# Substitutions in an antibody Fv designed against a bacterial cytidine deaminase

The target was a bacterial cytidine deaminase: MIKISDKVLGSLKEAARQAAQNAYAPYSNFSVGAALLTEDDVIYVGCNVENASFGLTNCAERTALYSAVADGRGRGDFLALLLYTPSAALHSPCGACRQVLAEFLAAESLVYSTCDTDETLVWHMDELLPDLFEMPVADEV

The starting design was an antibody Fv: VH: QVQLVQSGAEVKKPGASVKVSCKASGYTFTDHYIHWVRQAPGQGLEWMGYIDPEKGTAKYNEKFKGKATMTSDTSASTAYMELSSLRSDDTAVYYCARDTDDYPAFEYWGQGTTVTVSS VL: DIVMTQSPSTLSASVGDRVTITCKASQSIILSLAWYQQKPGKAPKLLISDADDLESGVPSRFSGSGSGTEFTLTISSLQPDDFATYFCQQTTLKSRTFGQGTKLEIK

The predicted pose of the binder on its target:
């Protein structure tokens, strides 16, 4: 069972909160921060970066993931992702972001949603995207 | 009250194997990993790996892959560590330990099992 | 792999002294650090988890501090029962590396 201590979670939330302050969200006014934790306690952060063409908007969790990959991280390196929204309400990752996260996070990796209260939602990655789409493989032994 | 009680001391010749047991009580055995830690005479502590009693799967420190095998028997609330192809530098005290309820430190320790390998 | 380096290796002190032991990690481990006390012939005893959380039943003269790469165990007024070997441990999921130990001896 993967466990993340309350102190490590607090560090993730603070990193995500700081990242959310840098969000570029003029169209929605909805800032999100993300903190992605590796198995060796390295944190990668991201914030949402919106575009006037909404399909080009990049969410916080994808920003964090892409920066980790650019730093040499790969599949199976990630224990947890924490999302922070500066509001009283909790939010979950959108469907497209779930697919992107599932490419790199293991089934048992933890995803947290946090906000300005002490309330927290927690999922395993396989709870967020059951029956994950994978490219068909012609030869399985 | 949580307790970890280990099997008694063992004296072995080089090339033999040994299986150390760690019987757990005072909690639900499958709720926590059991870790194994080695301490050679006059030396520090080395983490060897753990067994997940719920899944029956183990994780090993790379140094001990192929040397140690960690298993459990949930019906007996007992974890096991087997050392194979013993050499004199395997002489050590071997501890089992359990995580805290919260993660990640070792709050509960067995009394240790001395394994002596001599020709 | 994360290397934990303790200093000093041996520390001589008198009852009543304030002592500090430091532990450095080869990379940031945030607050994922524990401290143990070990007496000869005994299993280690957990003193502090998560860098500064004192375990139940541990005297309040023990305290931990630090984050990231550098951590300190402090004993504010040394007692006779405190002469022992002390170990730090990084508690990340990847591995559970211990420092080499600090032997605290009576002066």
């Amino acid at each position: 069972m993967i466990k993340i201590s309350d102190k490590v979670l607090g560090s993730l939330k603070e990193a995500a909160r700081q990242a959310a302050q840098n969000a570029y969200a003029p169209y929605s006014n909805f800032s999100v921060g993300a903190a992605l934790l590796t198995e060796d306690d390295v944190i990668y952060v991201g914030c949402n970066v919106e575009n006037a063409s909404f399909g080009l908007t990049n969410c916080a969790e994808r920003t964090a993931l892409y920066s980790a990959v650019a730093d040499g991280r790969g599949r199976g390196d990630f224990l947890a992702l924490l999302l922070y929204t500066p509001s009283a309400a909790l939010h979950s990752p959108c469907g497209a972001c779930r697919q992107v996260l599932a490419e790199f996070l293991a089934a048992e990796s933890l995803v947290y949603s946090t906000c300005d209260t002490d309330e927290t939602l927690v999922w395993h990655m396989d709870e967020l995207l059951p029956d994950l789409f994978e490219m068909p493989v012609a030869d399985e032994v | 009250q949580v307790q970890l009680v280990q099997s008694g001391a063992e004296v072995k010749k080089p090339g033999a194997s040994v299986k150390v047991s760690c019987k757990a009580s005072g909690y639900t055995f499958t709720d926590h990993y059991i870790h194994w830690v080695r301490q050679a005479p006059g030396q520090g502590l080395e983490w060897m790996g753990y067994i997940d009693p719920e899944k029956g799967t183990a994780k090993y420190n790379e140094k001990f892959k192929g040397k140690a095998t960690m298993t459990s028997d949930t019906s007996a609330s007992t974890a096991y560590m087997e050392l194979s192809s013993l050499r004199s530098d395997d002489t050590a005290v071997y501890y089992c330990a359990r995580d805290t309820d919260d993660y990640p430190a070792f709050e509960y320790w067995g009394q240790g099992t001395t394994v002596t390998v001599s020709s | 792999d994360i290397v934990m380096t303790q200093s000093p290796s041996t520390l001589s002190a008198s009852v009543g002294d304030r002592v500090t032991i430091t532990c450095k990690a080869s990379q940031s481990i945030i607050l994922s650090l524990a401290w143990y006390q070990q007496k000869p012939g005994k299993a280690p005893k957990l003193l502090i988890s998560d860098a500064d959380d004192l375990e139940s039943g541990v005297p309040s003269r023990f305290s931990g501090s630090g984050s990231g790469t550098e951590f300190t165990l402090t004993i504010s007024s040394l007692q006779p029962d405190d002469f022992a070997t002390y170990f730090c441990q990084q508690t990340t999921l990847k591995s559970r590396t211990f420092g080499q130990g600090t032997k605290l001896e009576i002066k």

In the starting model, VL made most of the contacts. CDR-L1 and CDR-L3 covered the target's Glu39–Asp40 loop and the strand residues Asp41, Ile43 and Leu79, while CDR-L2 aspartates faced Lys7 on a helix. VH touched the N-terminal segment at Met1 and Ser5.

Binder residues carry the prefix VH or VL, target residues carry none, and numbering is sequential along each chain. Each variant was compared with its parent, the best design at that point. All structures and effects were obtained by computation, and none was measured experimentally.

## VH Pro104Asn

VH Pro104, in CDR-H3, had no stable contact with the target. Its replacement by asparagine was predicted to be tolerated, without benefit, and the parent was retained. The new residue only grazed Lys3, and the rigid proline ring appeared dispensable.

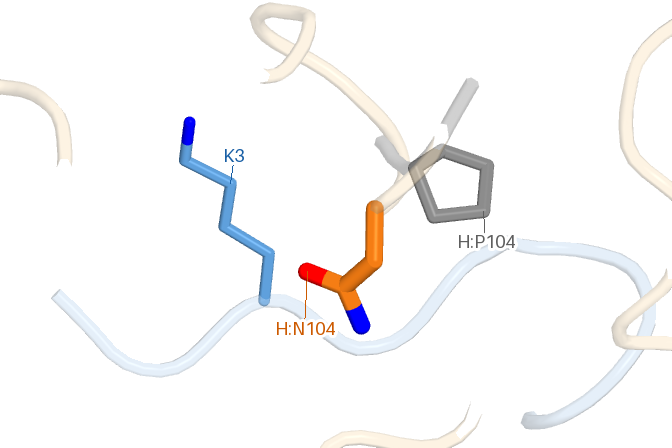
VH Pro104Asn near Lys3, with the old side chain in gray, the new one in orange and target residues in blue. Dashes in these pictures mark polar contacts in a single prediction; the text follows the consensus of the predictions, so the two can differ.

## VH Tyr103Glu, VL Gln27Glu and VL Leu93Arg

Charges replaced VH Tyr103, which lay against Ser5, VL Gln27, which hydrogen-bonded to Asp40, and VL Leu93, which touched Leu79 and paired with the Glu39 backbone. The variant ranked far worse and could not be placed reliably on the target. Repulsion from Asp40 or a charge against nonpolar Leu79 could have contributed, but the effects were not separable.

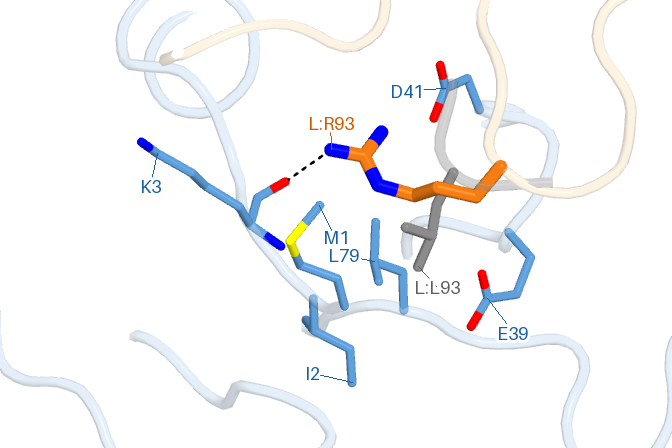
VL Leu93Arg with target residues including Ile2, Glu39 and Leu79.

## VL Ile30Val

In CDR-L1, VL Ile30 rested on Asp41 and Ile43. Shortening it to valine was predicted to be severely damaging, and no dependable binding orientation remained. As only one methylene group had been removed, a close fit against this strand was probably important.

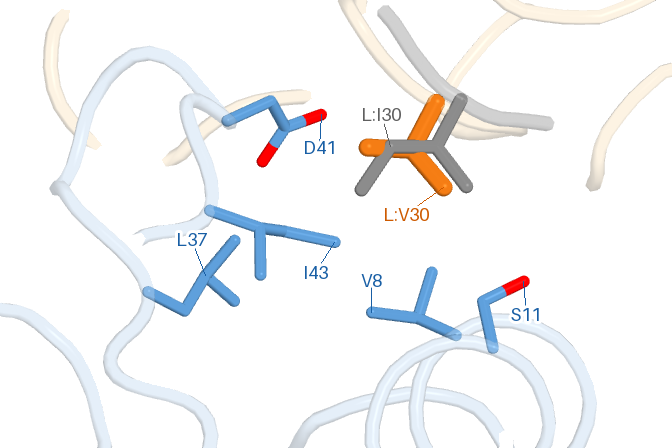
VL Ile30Val among Val8, Ser11, Leu37, Asp41 and Ile43.

## VH Thr100Ser

Serine replaced VH Thr100, a CDR-H3 residue in marginal contact with Lys3. The variant ranked better and became the parent. That contact stayed marginal, but VH Asp52 and VH Glu54 now met Met1, and VH Tyr103 no longer packed against Ser5. The gain may therefore have come indirectly, from a small shift of the VH loops.

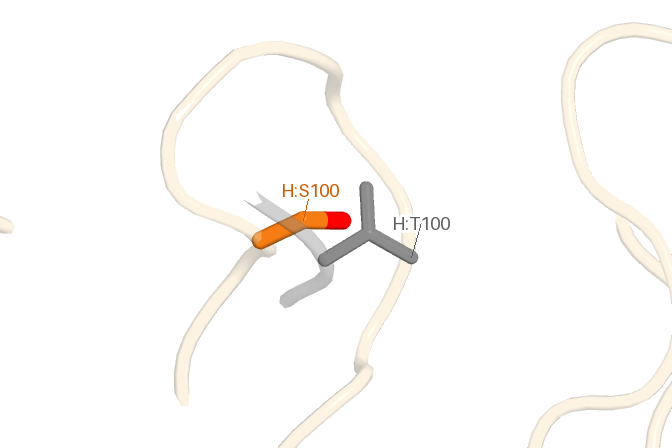
Close-up of VH Thr100Ser, with no target residue near enough to be drawn.

## VL Leu31Val

VL Leu31, which lay against Lys7 from CDR-L1, was changed to valine. Predicted affinity was higher, and the substitution was carried forward. Valine preserved the contact, and the backbone of VL Asp50 gained a hydrogen bond to Lys7, although VH Glu54 drew back from Met1. The shorter side chain may have let the lysine settle closer to CDR-L2.

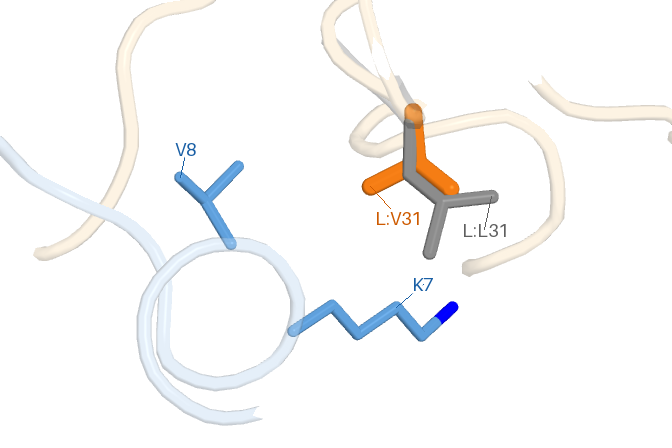
VL Leu31Val beside Lys7 and Val8.

## VH His32Tyr and VL Leu93Phe

Larger aromatic residues replaced VH His32, which brushed Met1 and Lys3 from CDR-H1, and VL Leu93, which contacted Glu39 and Leu79 from CDR-L3. This variant ranked level with the parent and was set aside. VH Tyr32 packed against Met1, VL Phe93 additionally reached Ile2, and VL Ile30 met Val8, yet the added contacts brought no net advantage.

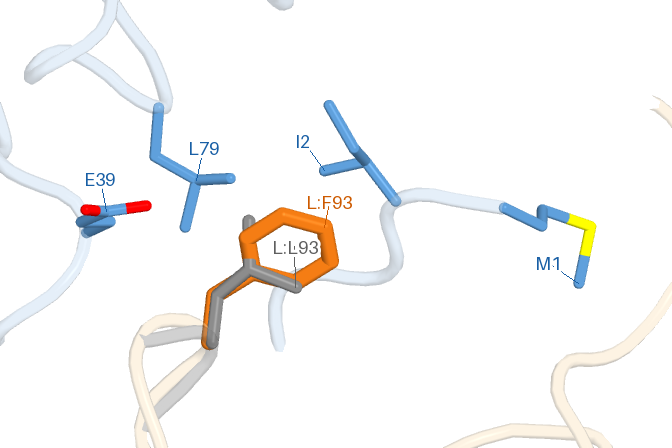
VL Leu93Phe with Met1, Ile2, Glu39 and Leu79.

## VL Asp53Lys

VL Asp53, in CDR-L2, formed a salt bridge with Lys7. Reversing its charge was predicted to destabilize the complex. The introduced lysine made no persistent target contact, and the penalty probably reflected the lost ion pair, perhaps compounded by repulsion from Lys7.

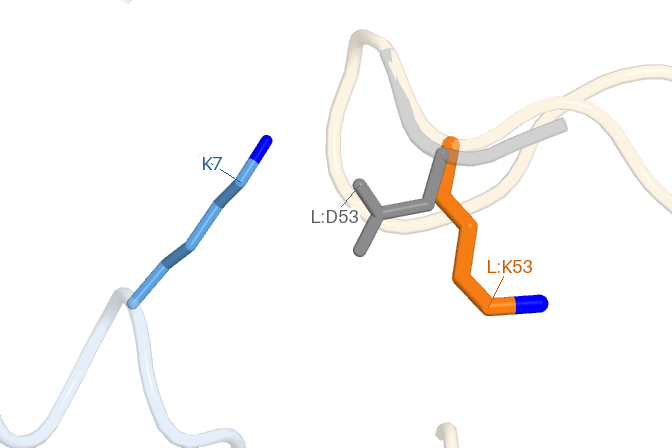
VL Asp53Lys and the target's Lys7.

## VH Asp31Tyr, VH Glu54Met and VL Ile30Ala

Tyrosine and methionine replaced VH Asp31 and VH Glu54, both at the fringe of Met1, while alanine replaced VL Ile30 over Asp41 and Ile43. The combination ranked far worse, with no trustworthy model of the complex. Truncating VL Ile30 was a plausible cause, given the valine result, although the VH substitutions could not be excluded.

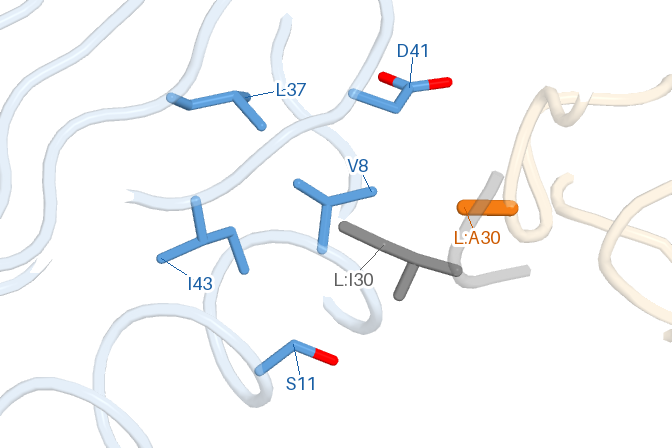
VL Ile30Ala among Val8, Ser11, Leu37, Asp41 and Ile43.

## VL Leu93Phe

Phenylalanine was introduced alone in place of VL Leu93, the neighbor of Glu39 and Leu79. Predicted affinity was essentially unchanged, so the parent stood. The residue again reached Ile2 and kept the backbone hydrogen bond to Glu39, suggesting that either hydrophobic side chain suited this site.

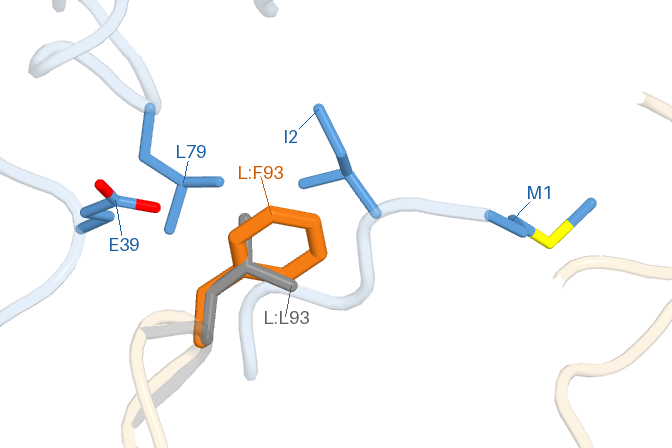
VL Leu93Phe beside Met1, Ile2, Glu39 and Leu79.

## VH Asp52Asn and VL Ile30Leu

VH Asp52 in CDR-H2, by now without a stable target contact, became asparagine, and VL Ile30, on Asp41 and Ile43, became leucine. The variant ranked worse. Leucine touched the same residues and asparagine found no steady partner, but a salt bridge between VH Lys55 and Glu108 disappeared. Either altered branching in CDR-L1 or a disturbance of CDR-H2 could have been responsible.

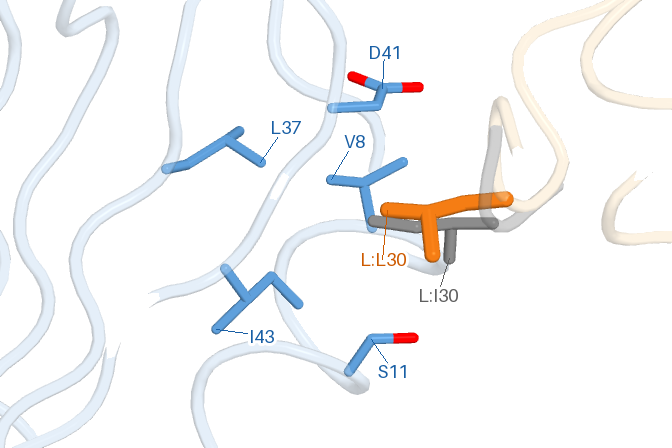
VL Ile30Leu among Val8, Ser11, Leu37, Asp41 and Ile43.

## VH Tyr33Trp

VH Tyr33, in CDR-H1, only skimmed Met1 in this parent. Tryptophan was predicted to be tolerated but no better, and was not adopted. It packed against Met1, which suggested room for a larger aromatic ring but little reward for one.

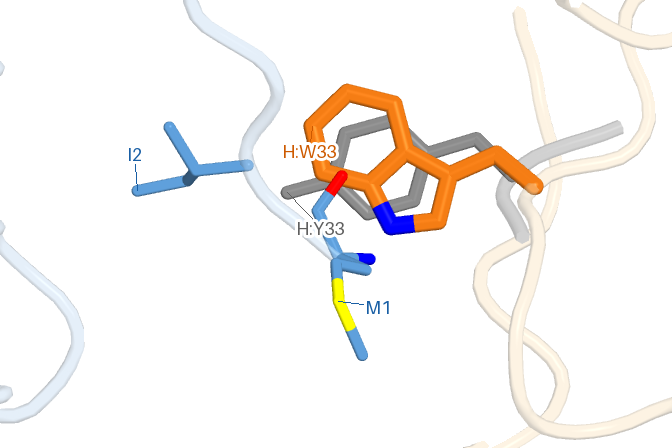
VH Tyr33Trp beside Met1 and Ile2.

## VL Asp50His and VL Lys94Asn

Histidine replaced VL Asp50, which hydrogen-bonded to Ser5 and Lys7. Asparagine replaced VL Lys94, which lay along Glu39 and Asp40 and paired with the Glu39 backbone. Together they were predicted to destabilize the complex greatly, and its geometry became uncertain. Each removed a charge complementary to the nearby target surface, so either might have contributed.

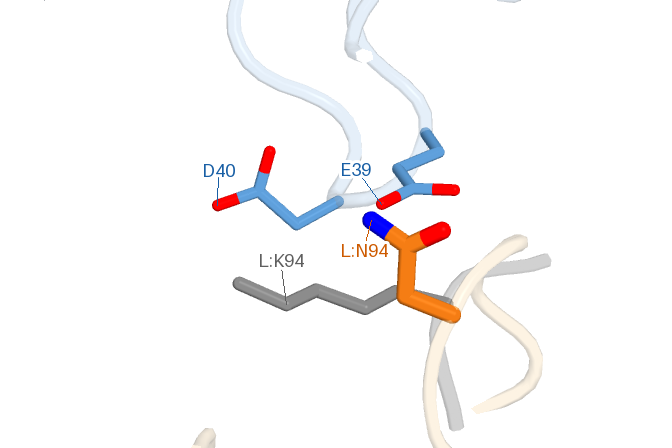
VL Lys94Asn, superimposed on the parent's pose, with Glu39 and Asp40.

## VH Tyr103Asp and VL Leu93Phe

VH Tyr103, now only grazing Lys3 and Ser5, became aspartate, while VL Leu93, against Glu39 and Leu79, became phenylalanine. The pair was predicted to be advantageous and formed the new parent. VL Phe93 added its contact with Ile2, and VH Asp103 lightly touched Ser5. Because phenylalanine alone had been neutral, the aspartate probably mattered, by itself or in combination, although its contacts did not explain why.

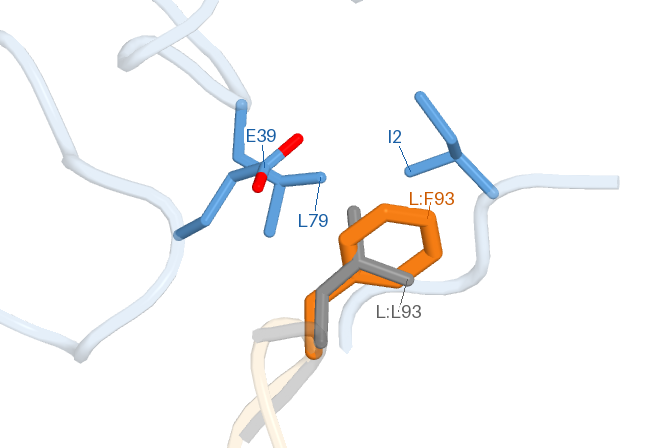
VL Leu93Phe with Ile2, Glu39 and Leu79.

## VH Tyr33Arg

Arginine replaced VH Tyr33, still in slight contact with Met1. Predicted affinity was much lower, and the Fv had no well-defined position on the target. A flexible cation may have been poorly suited to the nonpolar Met1 side chain and the nearby positive amino terminus.

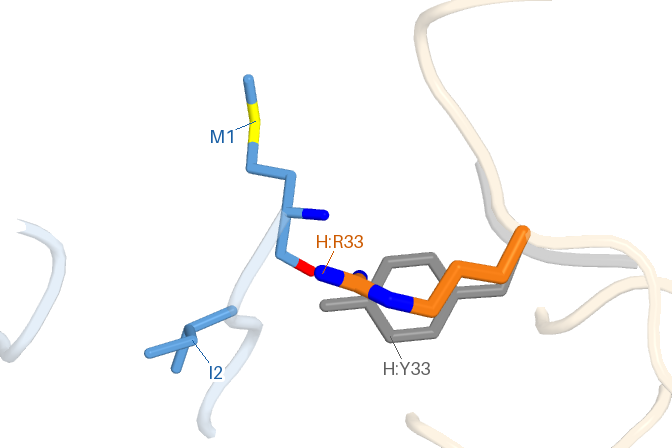
VH Tyr33Arg, superimposed on the parent's pose, with Met1 and Ile2.

## VH Tyr33Leu, VH Lys59Tyr and VL Phe93Leu

Leucines replaced VH Tyr33, near Met1, and VL Phe93, against Ile2, Glu39 and Leu79. Tyrosine replaced VH Lys59, the CDR-H2 salt-bridge partner of Glu39. The variant ranked worse. VH Leu33 packed against Met1 and VL Leu93 against Ile2 and Leu79, whereas VH Tyr59 made no lasting contact. The missing salt bridge was the simplest explanation, though it was not tested alone.

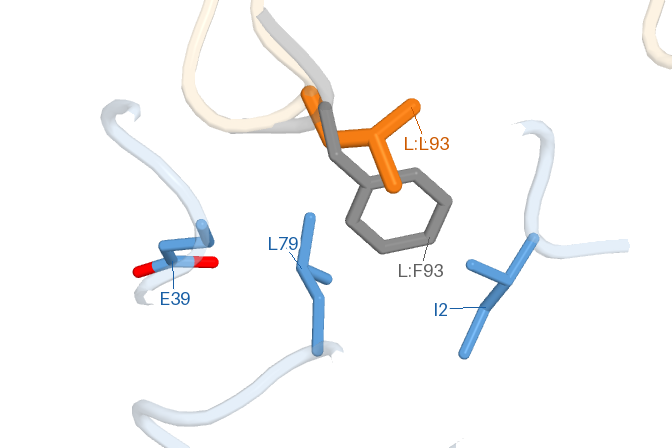
VL Phe93Leu with Ile2, Glu39 and Leu79.

## VH Ser100Thr, VH Asp103Asn and VH Pro104Asn

Within CDR-H3, VH Ser100, which grazed Lys3, reverted to threonine. Asparagines replaced VH Asp103, which grazed Ser5, and VH Pro104, which had no steady partner. These substitutions were predicted to stabilize the complex and were kept. The backbones of VH Thr100 and VH Asn103 now hydrogen-bonded to Lys3, and VH Asn104 brushed it, while VH His32 lost its hydrogen bond to that lysine. The loop may have adjusted around Lys3, but no single substitution could be credited.

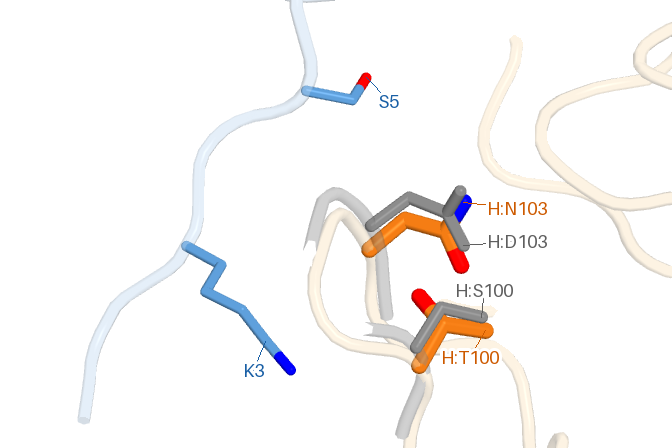
VH Asp103Asn and VH Ser100Thr with Lys3 and Ser5.

## The final design

This last variant was the best of the series: VH: QVQLVQSGAEVKKPGASVKVSCKASGYTFTDHYIHWVRQAPGQGLEWMGYIDPEKGTAKYNEKFKGKATMTSDTSASTAYMELSSLRSDDTAVYYCARDTDDNNAFEYWGQGTTVTVSS VL: DIVMTQSPSTLSASVGDRVTITCKASQSIIVSLAWYQQKPGKAPKLLISDADDLESGVPSRFSGSGSGTEFTLTISSLQPDDFATYFCQQTTFKSRTFGQGTKLEIK

It ranked far better than the starting design, and its interface was predicted with confidence. The net substitutions were VH Tyr103Asn, VH Pro104Asn, VL Leu31Val and VL Leu93Phe.

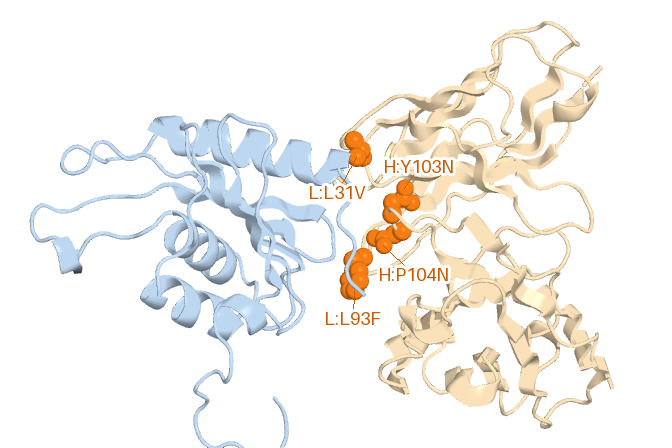
The final complex, with the target in pale blue, the binder in pale orange and side chains that differ from the start as orange spheres.

## What the predictions favored

The predictions favored isoleucine at VL position 30, fitted against Asp41 and Ile43, with VL Gln27 and VL Ser32 hydrogen-bonding to Asp40 and Asp41, respectively. Lys7 was best served by the compact VL Val31 and aspartates at VL positions 50, 52 and 53. VL position 93 accepted leucine or phenylalanine against Leu79 and, like VL Lys94, paired with the Glu39 backbone.

On VH, the favored arrangement had tyrosine or tryptophan at position 33 beside Met1, a CDR-H3 backbone able to engage Lys3, and salt bridges from VH Lys55 to Glu108 and from VH Lys59 to Glu39. The predictions argued most directly against shortening VL Ile30 or placing a positive charge at VL position 53 or VH position 33. Less directly, the combined variants cautioned against removing complementary charges around Lys7 and Glu39, or adding an acid beside Asp40 or a charge beside Leu79.